Substitutions in a minibinder against a putative Alkalimonas acetyltransferase

The site on this putative acetyltransferase from Alkalimonas poses a mixed chemical problem. Its helices present aromatic, aliphatic and amide side chains, while its strands and loops place charged groups beside nonpolar ones. A binder has to cover the greasy surface while giving partners to the polar groups it takes out of water.

Target sequence: MIRKATQDDFAELSELWLRASCQAHPFIAEDFWQQQQMAMQHNYLPLARNYVYQAAPASPIAGFASVVQHKLAALFVAPEQQGQGIGWTLLTHVTQLQPLLELDVFEQNLDALRFYYRFGCRLKERGLHPETQAWQLTLVYP

Starting binder, 64 residues: MDETIESLAEGALPFTPEQRELLAEYLQEVRDRRGEDAFASVLALMMNGQFNPEFLEEWKRRKQ

In silico complex, binder last:
């Protein structure tokens, strides 16, 4: 079940984000992510439209997607819930609400690229993003 | 300076205080000169921990 998040969810979303980020980046100190948890809860999430996946109303949130303007800014699934199609389900929901969705992916992130291409995203452009100092692909859906 | 932008910069605790000041200036310039879509792209980088603070030092040098 997918629903729009309210501000009461943001603490739980920031905790999920922390766990997922630490799992995805084992060579980055956990403190790097912990220092940003309050900013995620209080500054970043309020600026986005956030959609959450929950198995039932009392169940923990298993994943969320964040959209800012027409950009998919975040798609996170709890580490213990990964591999169950939750990311696909969230992306399906978001694309049904948006006439156009864009996202950026590091060109070296082959798993993410495979996921988004399999979903039906198309390459819009390749560019060096000065803020990351890395090459990224901008994908668009549809 | 936009209060939203000041809050975003203050929350970037892994950055040095000087880098946070530069971040606020950068975000304001992005929003003012490149628009809301560009601002959303930078916010997405921040939400994913992907913004490289060393970029701000290069950007500062180019400003004069």
């Amino acid at each position: 079940m997918i629903r729009k998040a309210t501000q009461d969810d943001f603490a739980e979303l920031s905790e999920l984000w922390l766990r997922a980020s630490c799992q995805a980046h084992p060579f980055i100190a956990e403190d790097f992510w912990q220092q940003q948890q309050m900013a995620m809860q209080h500054n970043y999430l309020p600026l986005a439209r956030n959609y959450v996946y929950q198995a039932a109303p009392a169940s923990p949130i298993a994943g969320f997607a964040s959209v800012v303007q027409h950009k998919l800014a975040a798609l996170f699934v709890a580490p213990e819930q990964q591999g169950q199609g939750i990311g696909w389900t969230l992306l399906t929901h978001v694309t049904q609400l948006q006439p156009l969705l864009e996202l950026d992916v590091f060109e070296q992130n082959l798993d993410a690229l495979r996921f988004y291409y399999r979903f039906g995203c198309r390459l819009k452009e390749r560019g060096l993003h000065p803020e990351t100092q890395a090459w990224q692909l901008t994908l668009v859906y549809p | 300076m936009d209060e939203t932008i000041e809050s975003l910069a203050e929350g970037a605790l892994p950055f040095t205080p000087e880098q946070r000041e530069l971040l606020a200036e950068y975000l304001q310039e992005v929003r003012d000169r490149r628009g809301e879509d560009a601002f959303a792209s930078v916010l997405a980088l921040m939400m994913n921990g992907q913004f490289n603070p060393e970029f701000l030092e290069e950007w500062k040098r180019r400003k004069q």

All structures and outcomes here are computed, and none is measured in an assay. Each mutant is made from, and compared with, the incumbent, the best design up to that point. Target residues are labelled as such, and all others belong to the binder.

There is reason to expect that S7A with A12Q strengthens binding. In helix 1, A7 keeps the backbone hydrogen bond to target N43. In the following loop, A12 has no steady contact, whereas Q12 hydrogen-bonds to target Q36 and Y44. The amide's reach may help, although the substitutions are not separated and L43 loses packing. This mutant becomes the incumbent.

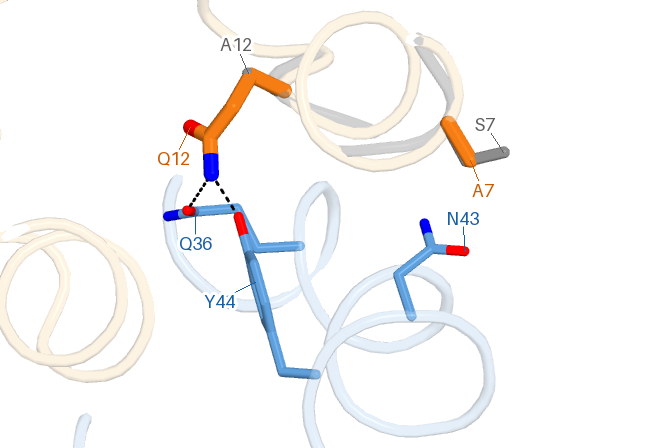
S7A and A12Q, with old side chains gray, new ones orange, and target Q36, N43 and Y44 blue. Each close-up shows one of several predicted models, with close polar atoms joined by dashes; only those that persist from model to model count as bonds in the text.

Under S41N and L43F, the interface is predicted to become much weaker. In helix 3, N41 retains the hydrogen bond to target K71, and F43 turns a marginal contact into packing against target Y44, L47 and V68. However, T4, L8 and L13 lose contacts, suggesting that added bulk on helix 3 displaces helix 1 and its loop.

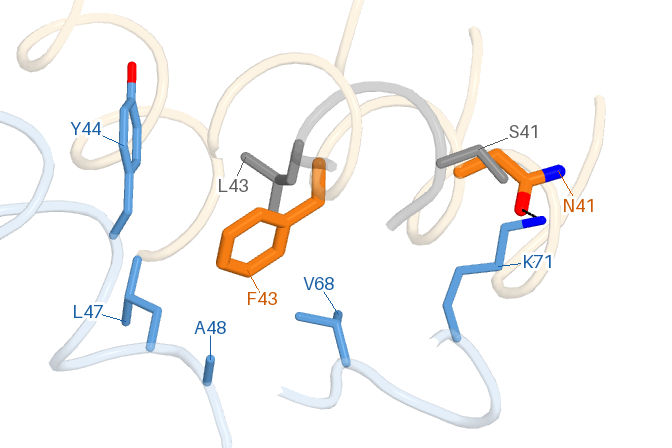
S41N and L43F with target Y44, L47, V68 and K71.

The mutant carrying E36K, V42F, L43S and L45P is expected to bind far less tightly than the incumbent. It cannot be placed reliably on the target, so contacts offer no explanation. Proline within helix 3 may disrupt the backbone, but it is only one candidate.

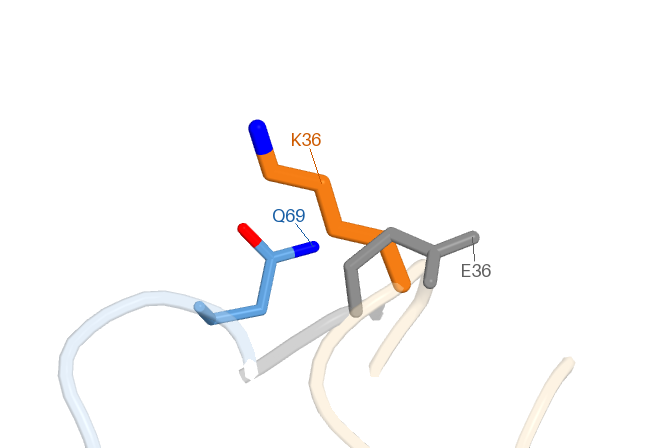
E36K overlaid on the earlier design's pose, with target Q69.

Introducing G11L, D37S, M46Y and N48I greatly decreases predicted affinity. I48 rests against target F76 but cannot reproduce the asparagine's hydrogen bond to the backbone of target A73. S37 only grazes target H70, L11 finds no steady partner, and Y46 stays on target Y44. The binder shifts, plausibly in part because a polar anchor is gone.

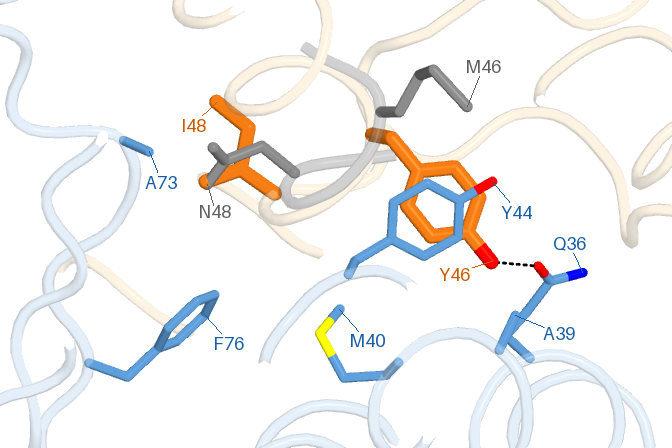
N48I and M46Y with target Y44, A73 and F76.

N52D can be expected to make binding much weaker. This loop residue keeps its backbone hydrogen bond with target E131 but loses its bond to target Q133, and the binder moves. Aspartate closely matches asparagine in size, so the likely causes are the missing amide donor and a negative charge beside target E131.

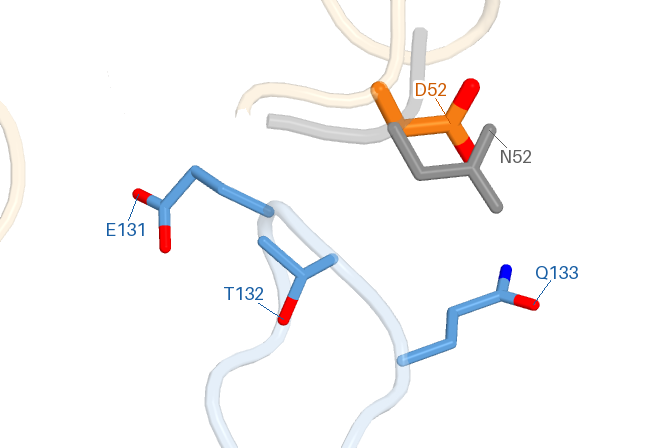
N52D with target E131, T132 and Q133.

With L8E and L43F, the modelled interface becomes far weaker. No dependable binding arrangement emerges. In the incumbent, L8 lies against target N43, Y44 and L47, where burying a carboxylate would probably be costly, though L43F may share the blame.

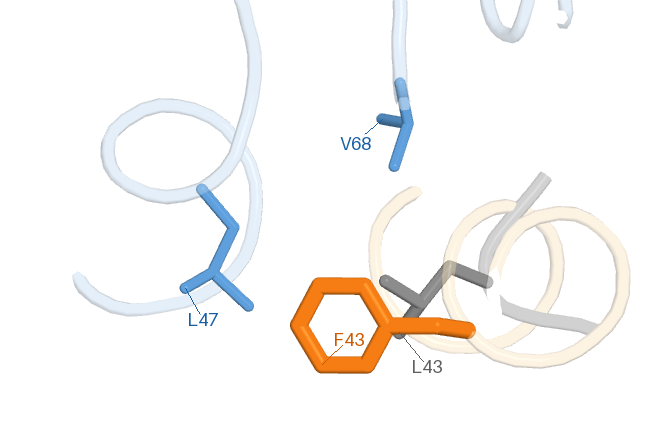
L43F overlaid on the earlier design's pose, with target L47 and V68.

The G11W and E36L mutant is predicted to bind much less tightly. W11 packs against target M38 and A39, where glycine made little contact, and L36 preserves the packing on target Q69. Hydrogen bonds from A7 to target N43 and from Q12 to target Q36 disappear, so the indole may crowd the end of helix 1.

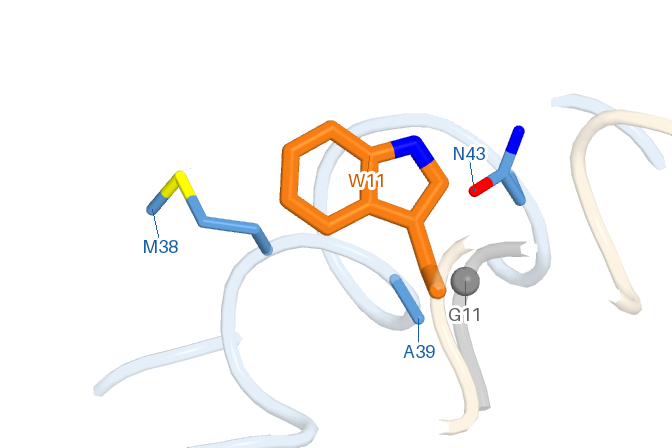
G11W with target M38, A39 and N43.

Introducing P14N leaves predicted affinity about the same, and the incumbent stays. The loop proline touches target F32, Q35 and Q36. Asparagine drops the last of these and hydrogen-bonds to the backbone of target F32, while L13 leaves target Q35. Gains and losses appear to cancel.

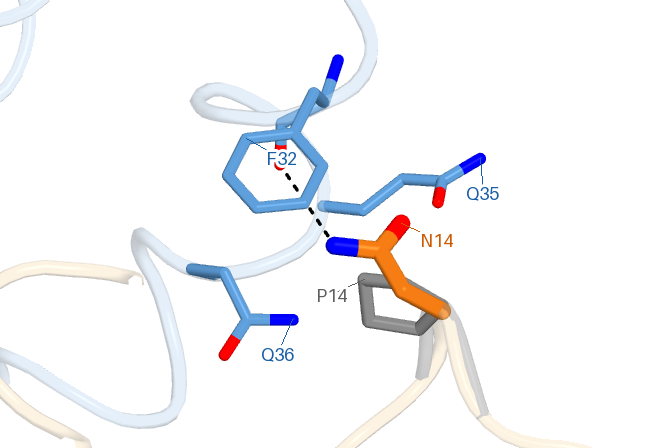
P14N with target F32, Q35 and Q36.

There is reason to expect that A40L with F51L weakens binding. L40 adds target K71 to the alanine's contacts with target V68 and Q69, and L51 still meets target E131. Elsewhere, despite new hydrogen bonds from helix 3, D37 approaches the like-charged target E102 and residues 12 to 14 lose contacts. A larger residue 40 may reseat the helix unfavorably.

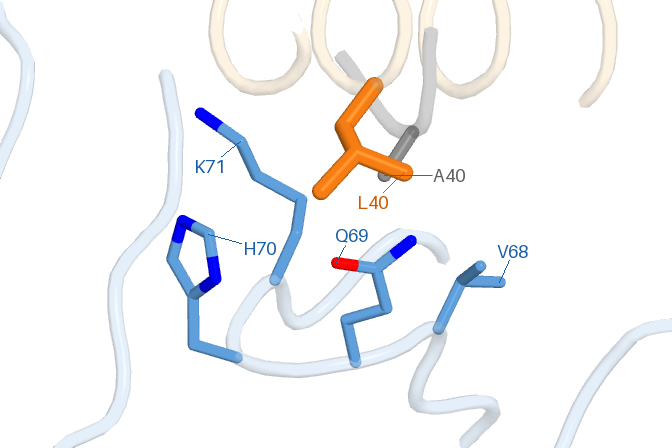
A40L with target V68, Q69 and K71.

Under Q12M and E57A, the computed interface is about as strong as before, and neither is kept. M12 replaces the hydrogen bonds to target Q36 and Y44 with packing on target Q36. Position 57 in helix 4 has no steady contact either way, but E58 gains a hydrogen bond to target Q133. The glutamine's bonds therefore seem replaceable.

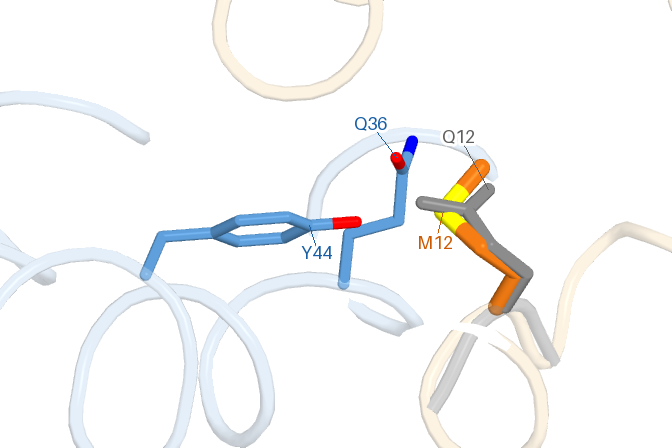
Q12M with target Q36 and Y44.

The P14R mutant is expected to bind about as tightly as the incumbent, which is retained. Arginine covers target F32, Q35 and Q36 as proline does, perhaps through its aliphatic stem, and contacts lost at A7 and L13 have little net effect.

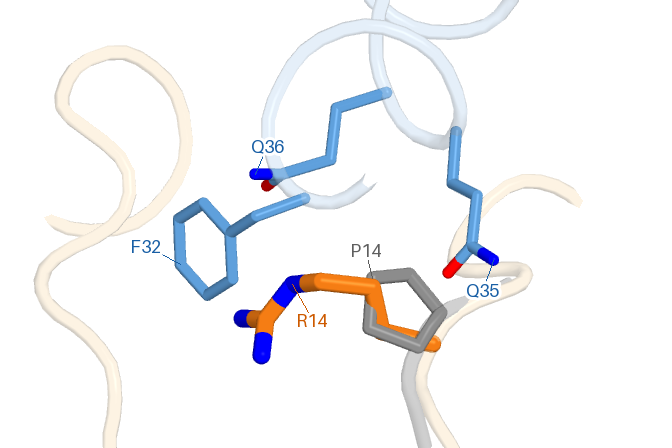
P14R with target F32, Q35 and Q36.

Introducing L45A increases predicted affinity. Leucine presses against target E131 and T132, whereas alanine only brushes the latter. In return, V42 gains packing on target E131, and L43 on target Y44 and L47. Removing bulk apparently lets the rest of helix 3 settle against the target. L45A is carried forward.

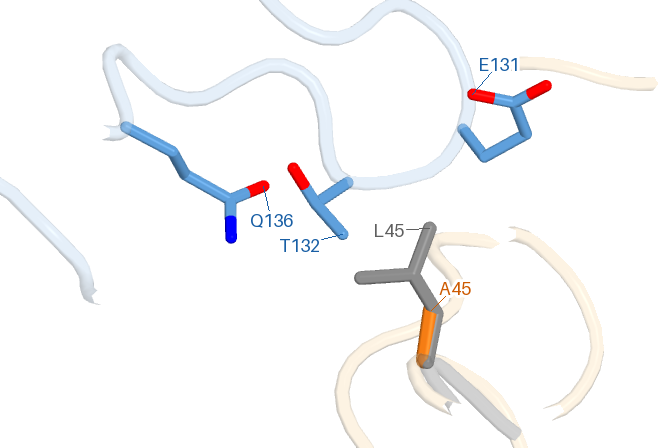
L45A with target E131, T132 and Q136.

L8I, E36A, A44S and Q50L together are expected to make binding much weaker. I8 loses the leucine's contact with target N43. S44 adds a hydrogen bond to the backbone of target A73, but M47 loses its packing there. A36 and L50 keep their predecessors' partners, target Q69 and F106 respectively. These modest changes do not explain so large a loss.

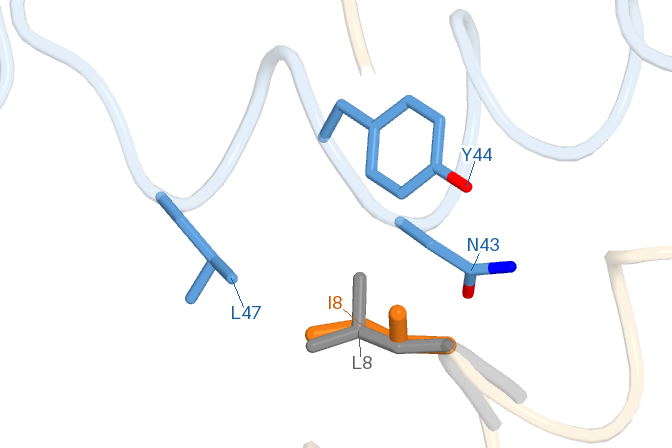
L8I with target N43, Y44 and L47.

Under P14A, A40E, L43M and F51E, the predicted interface becomes far weaker. The binder's placement is uncertain, so only the old contacts offer clues. E40 would bring charge to where alanine meets target V68, and E51 would put an acid where phenylalanine lies against target E131.

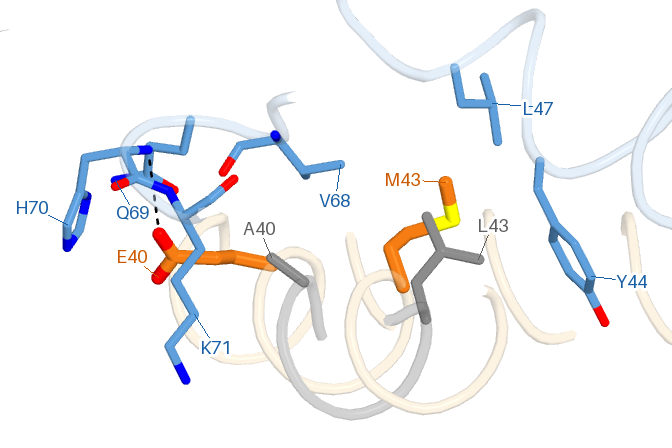
A40E and L43M overlaid on the earlier design's pose, with target Y44, L47, V68 and Q69.

The mutant combining E6K, G11A, P14V and M46L is predicted to bind more tightly. A11 packs against target A39, which glycine hardly reached. V14 keeps the proline's contacts, and both L13 and V14 gain backbone hydrogen bonds to target Q36, possibly because replacing proline frees a backbone NH and relaxes the loop. L46 stays on target Y44, position 6 remains without steady contact, and A7, L8 and L43 lose some contacts. No substitution can be credited alone, and all pass into the new incumbent.

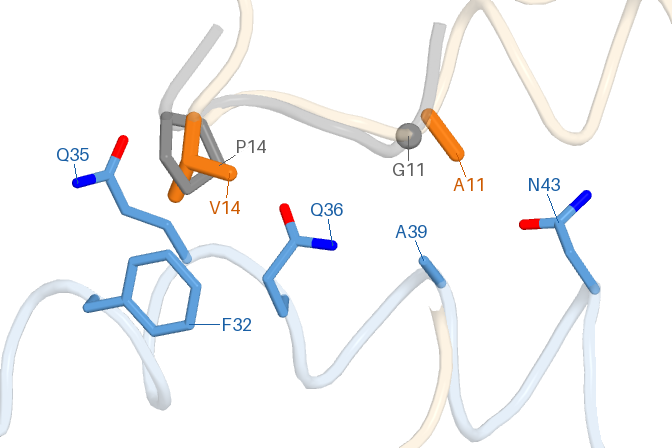
P14V and G11A with target F32, Q35, Q36 and A39.

Introducing L13Y and A40Y sharply decreases computed affinity. The backbone hydrogen bonds from positions 13 and 14 to target Q36 vanish, and Y13 merely skims target Q35. Y40 touches target V68 but gives up the alanine's contacts with target Q69 and K71. Either ring may be too large for its position.

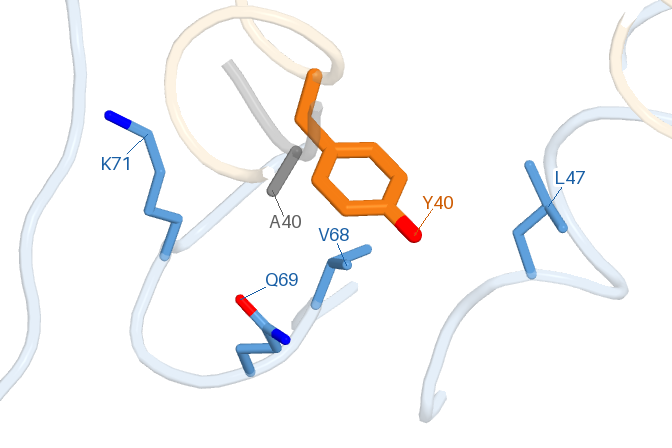
A40Y with target L47, V68, Q69 and K71.

A38G is expected to leave binding roughly unchanged and is not adopted. Neither residue at this helix 3 position contacts the target steadily. Nearby, S41 trades its hydrogen bond to target K71 for packing, and L43 gains contact with target L47 and V68.

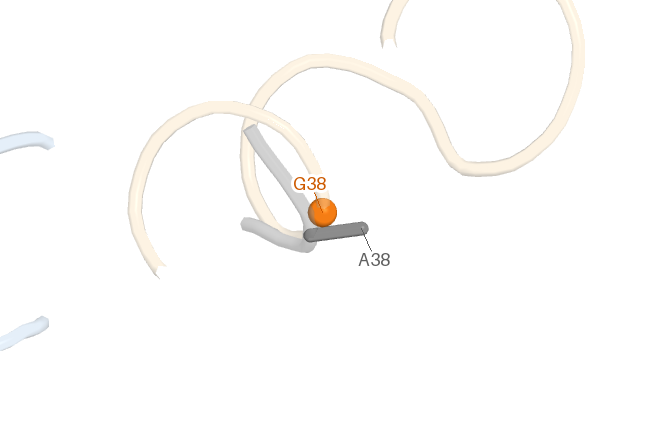
A38G, with no target residue close enough to draw.

With A44E and A45K, the modelled interface becomes much weaker. K45 reaches further than alanine, forming a salt bridge with target D104 and packing against target H129 and T132. E44 stays on target A73 but brings its own negative charge near target D104, and V14 and S41 lose hydrogen bonds. Repulsion and crowding probably outweigh the new ion pair.

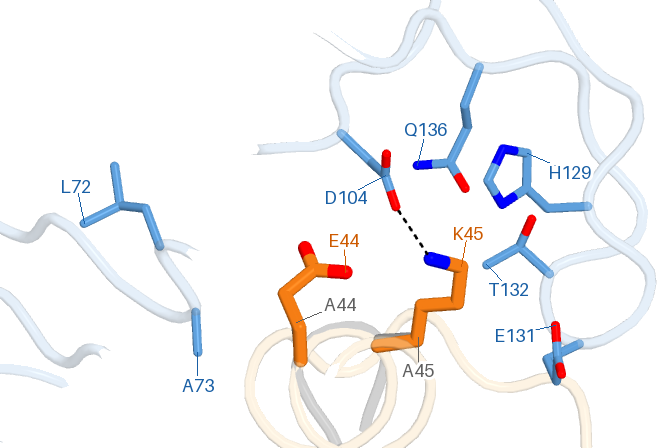
A44E and A45K with target A73, D104, H129 and T132.

The R33E mutant is predicted to bind about as tightly as the incumbent and is set aside. This helix 2 position has no steady target contact before or after, which probably explains its tolerance of charge reversal.

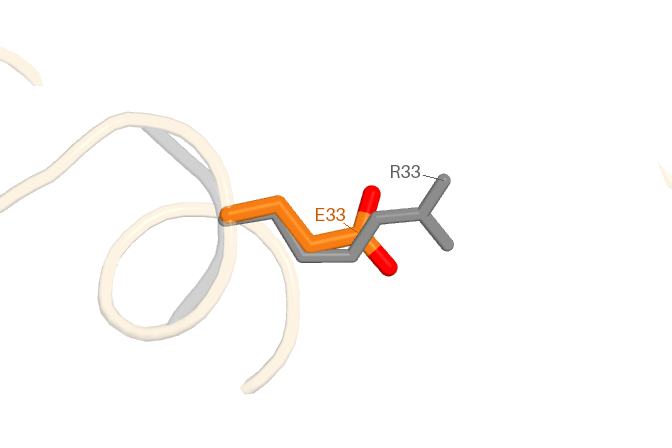
R33E, with no target residue near enough to show.

The best design overall carries E6K, S7A, G11A, A12Q, P14V, L45A and M46L. It is predicted to bind far better than the starting binder, and its interface is modelled with confidence.

Final sequence: MDETIKALAEAQLVFTPEQRELLAEYLQEVRDRRGEDAFASVLAALMNGQFNPEFLEEWKRRKQ

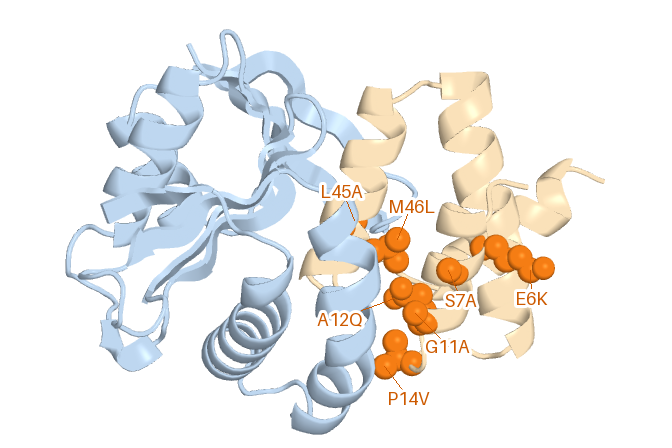
The final complex, with the target pale blue, the binder pale orange, and side chains that differ from the start as orange spheres.

Against the target's helices, the predictions favor nonpolar side chains at L8, L46 and M47, gathered around target Y44, and a small residue at position 11 against target A39. The adjoining loop engages target Q36 through Q12 and backbone hydrogen bonds from L13 and V14, although position 14 accepts varied side chains and methionine appears tolerable at 12.

Along helix 3, the predictions favor alanine at 40, 44 and 45, with polar D37, S41 and N48 hydrogen-bonding to target H70, K71 and the backbone of target A73 respectively. Target E131 is held by a hydrogen bond from Y26, a salt bridge from R34, packing from V42, F51 and F55, and the backbone of N52, whose side chain is best kept a neutral amide.

The predictions argue against new acids at 8, 44 and 52, bulky residues at 11, 40 and 45, and replacement of L43. Of these warnings, only those for 45 and 52 rest on single substitutions. More contact at one position often comes with losses elsewhere, so the favored side chains are those that let the whole binder seat against the target.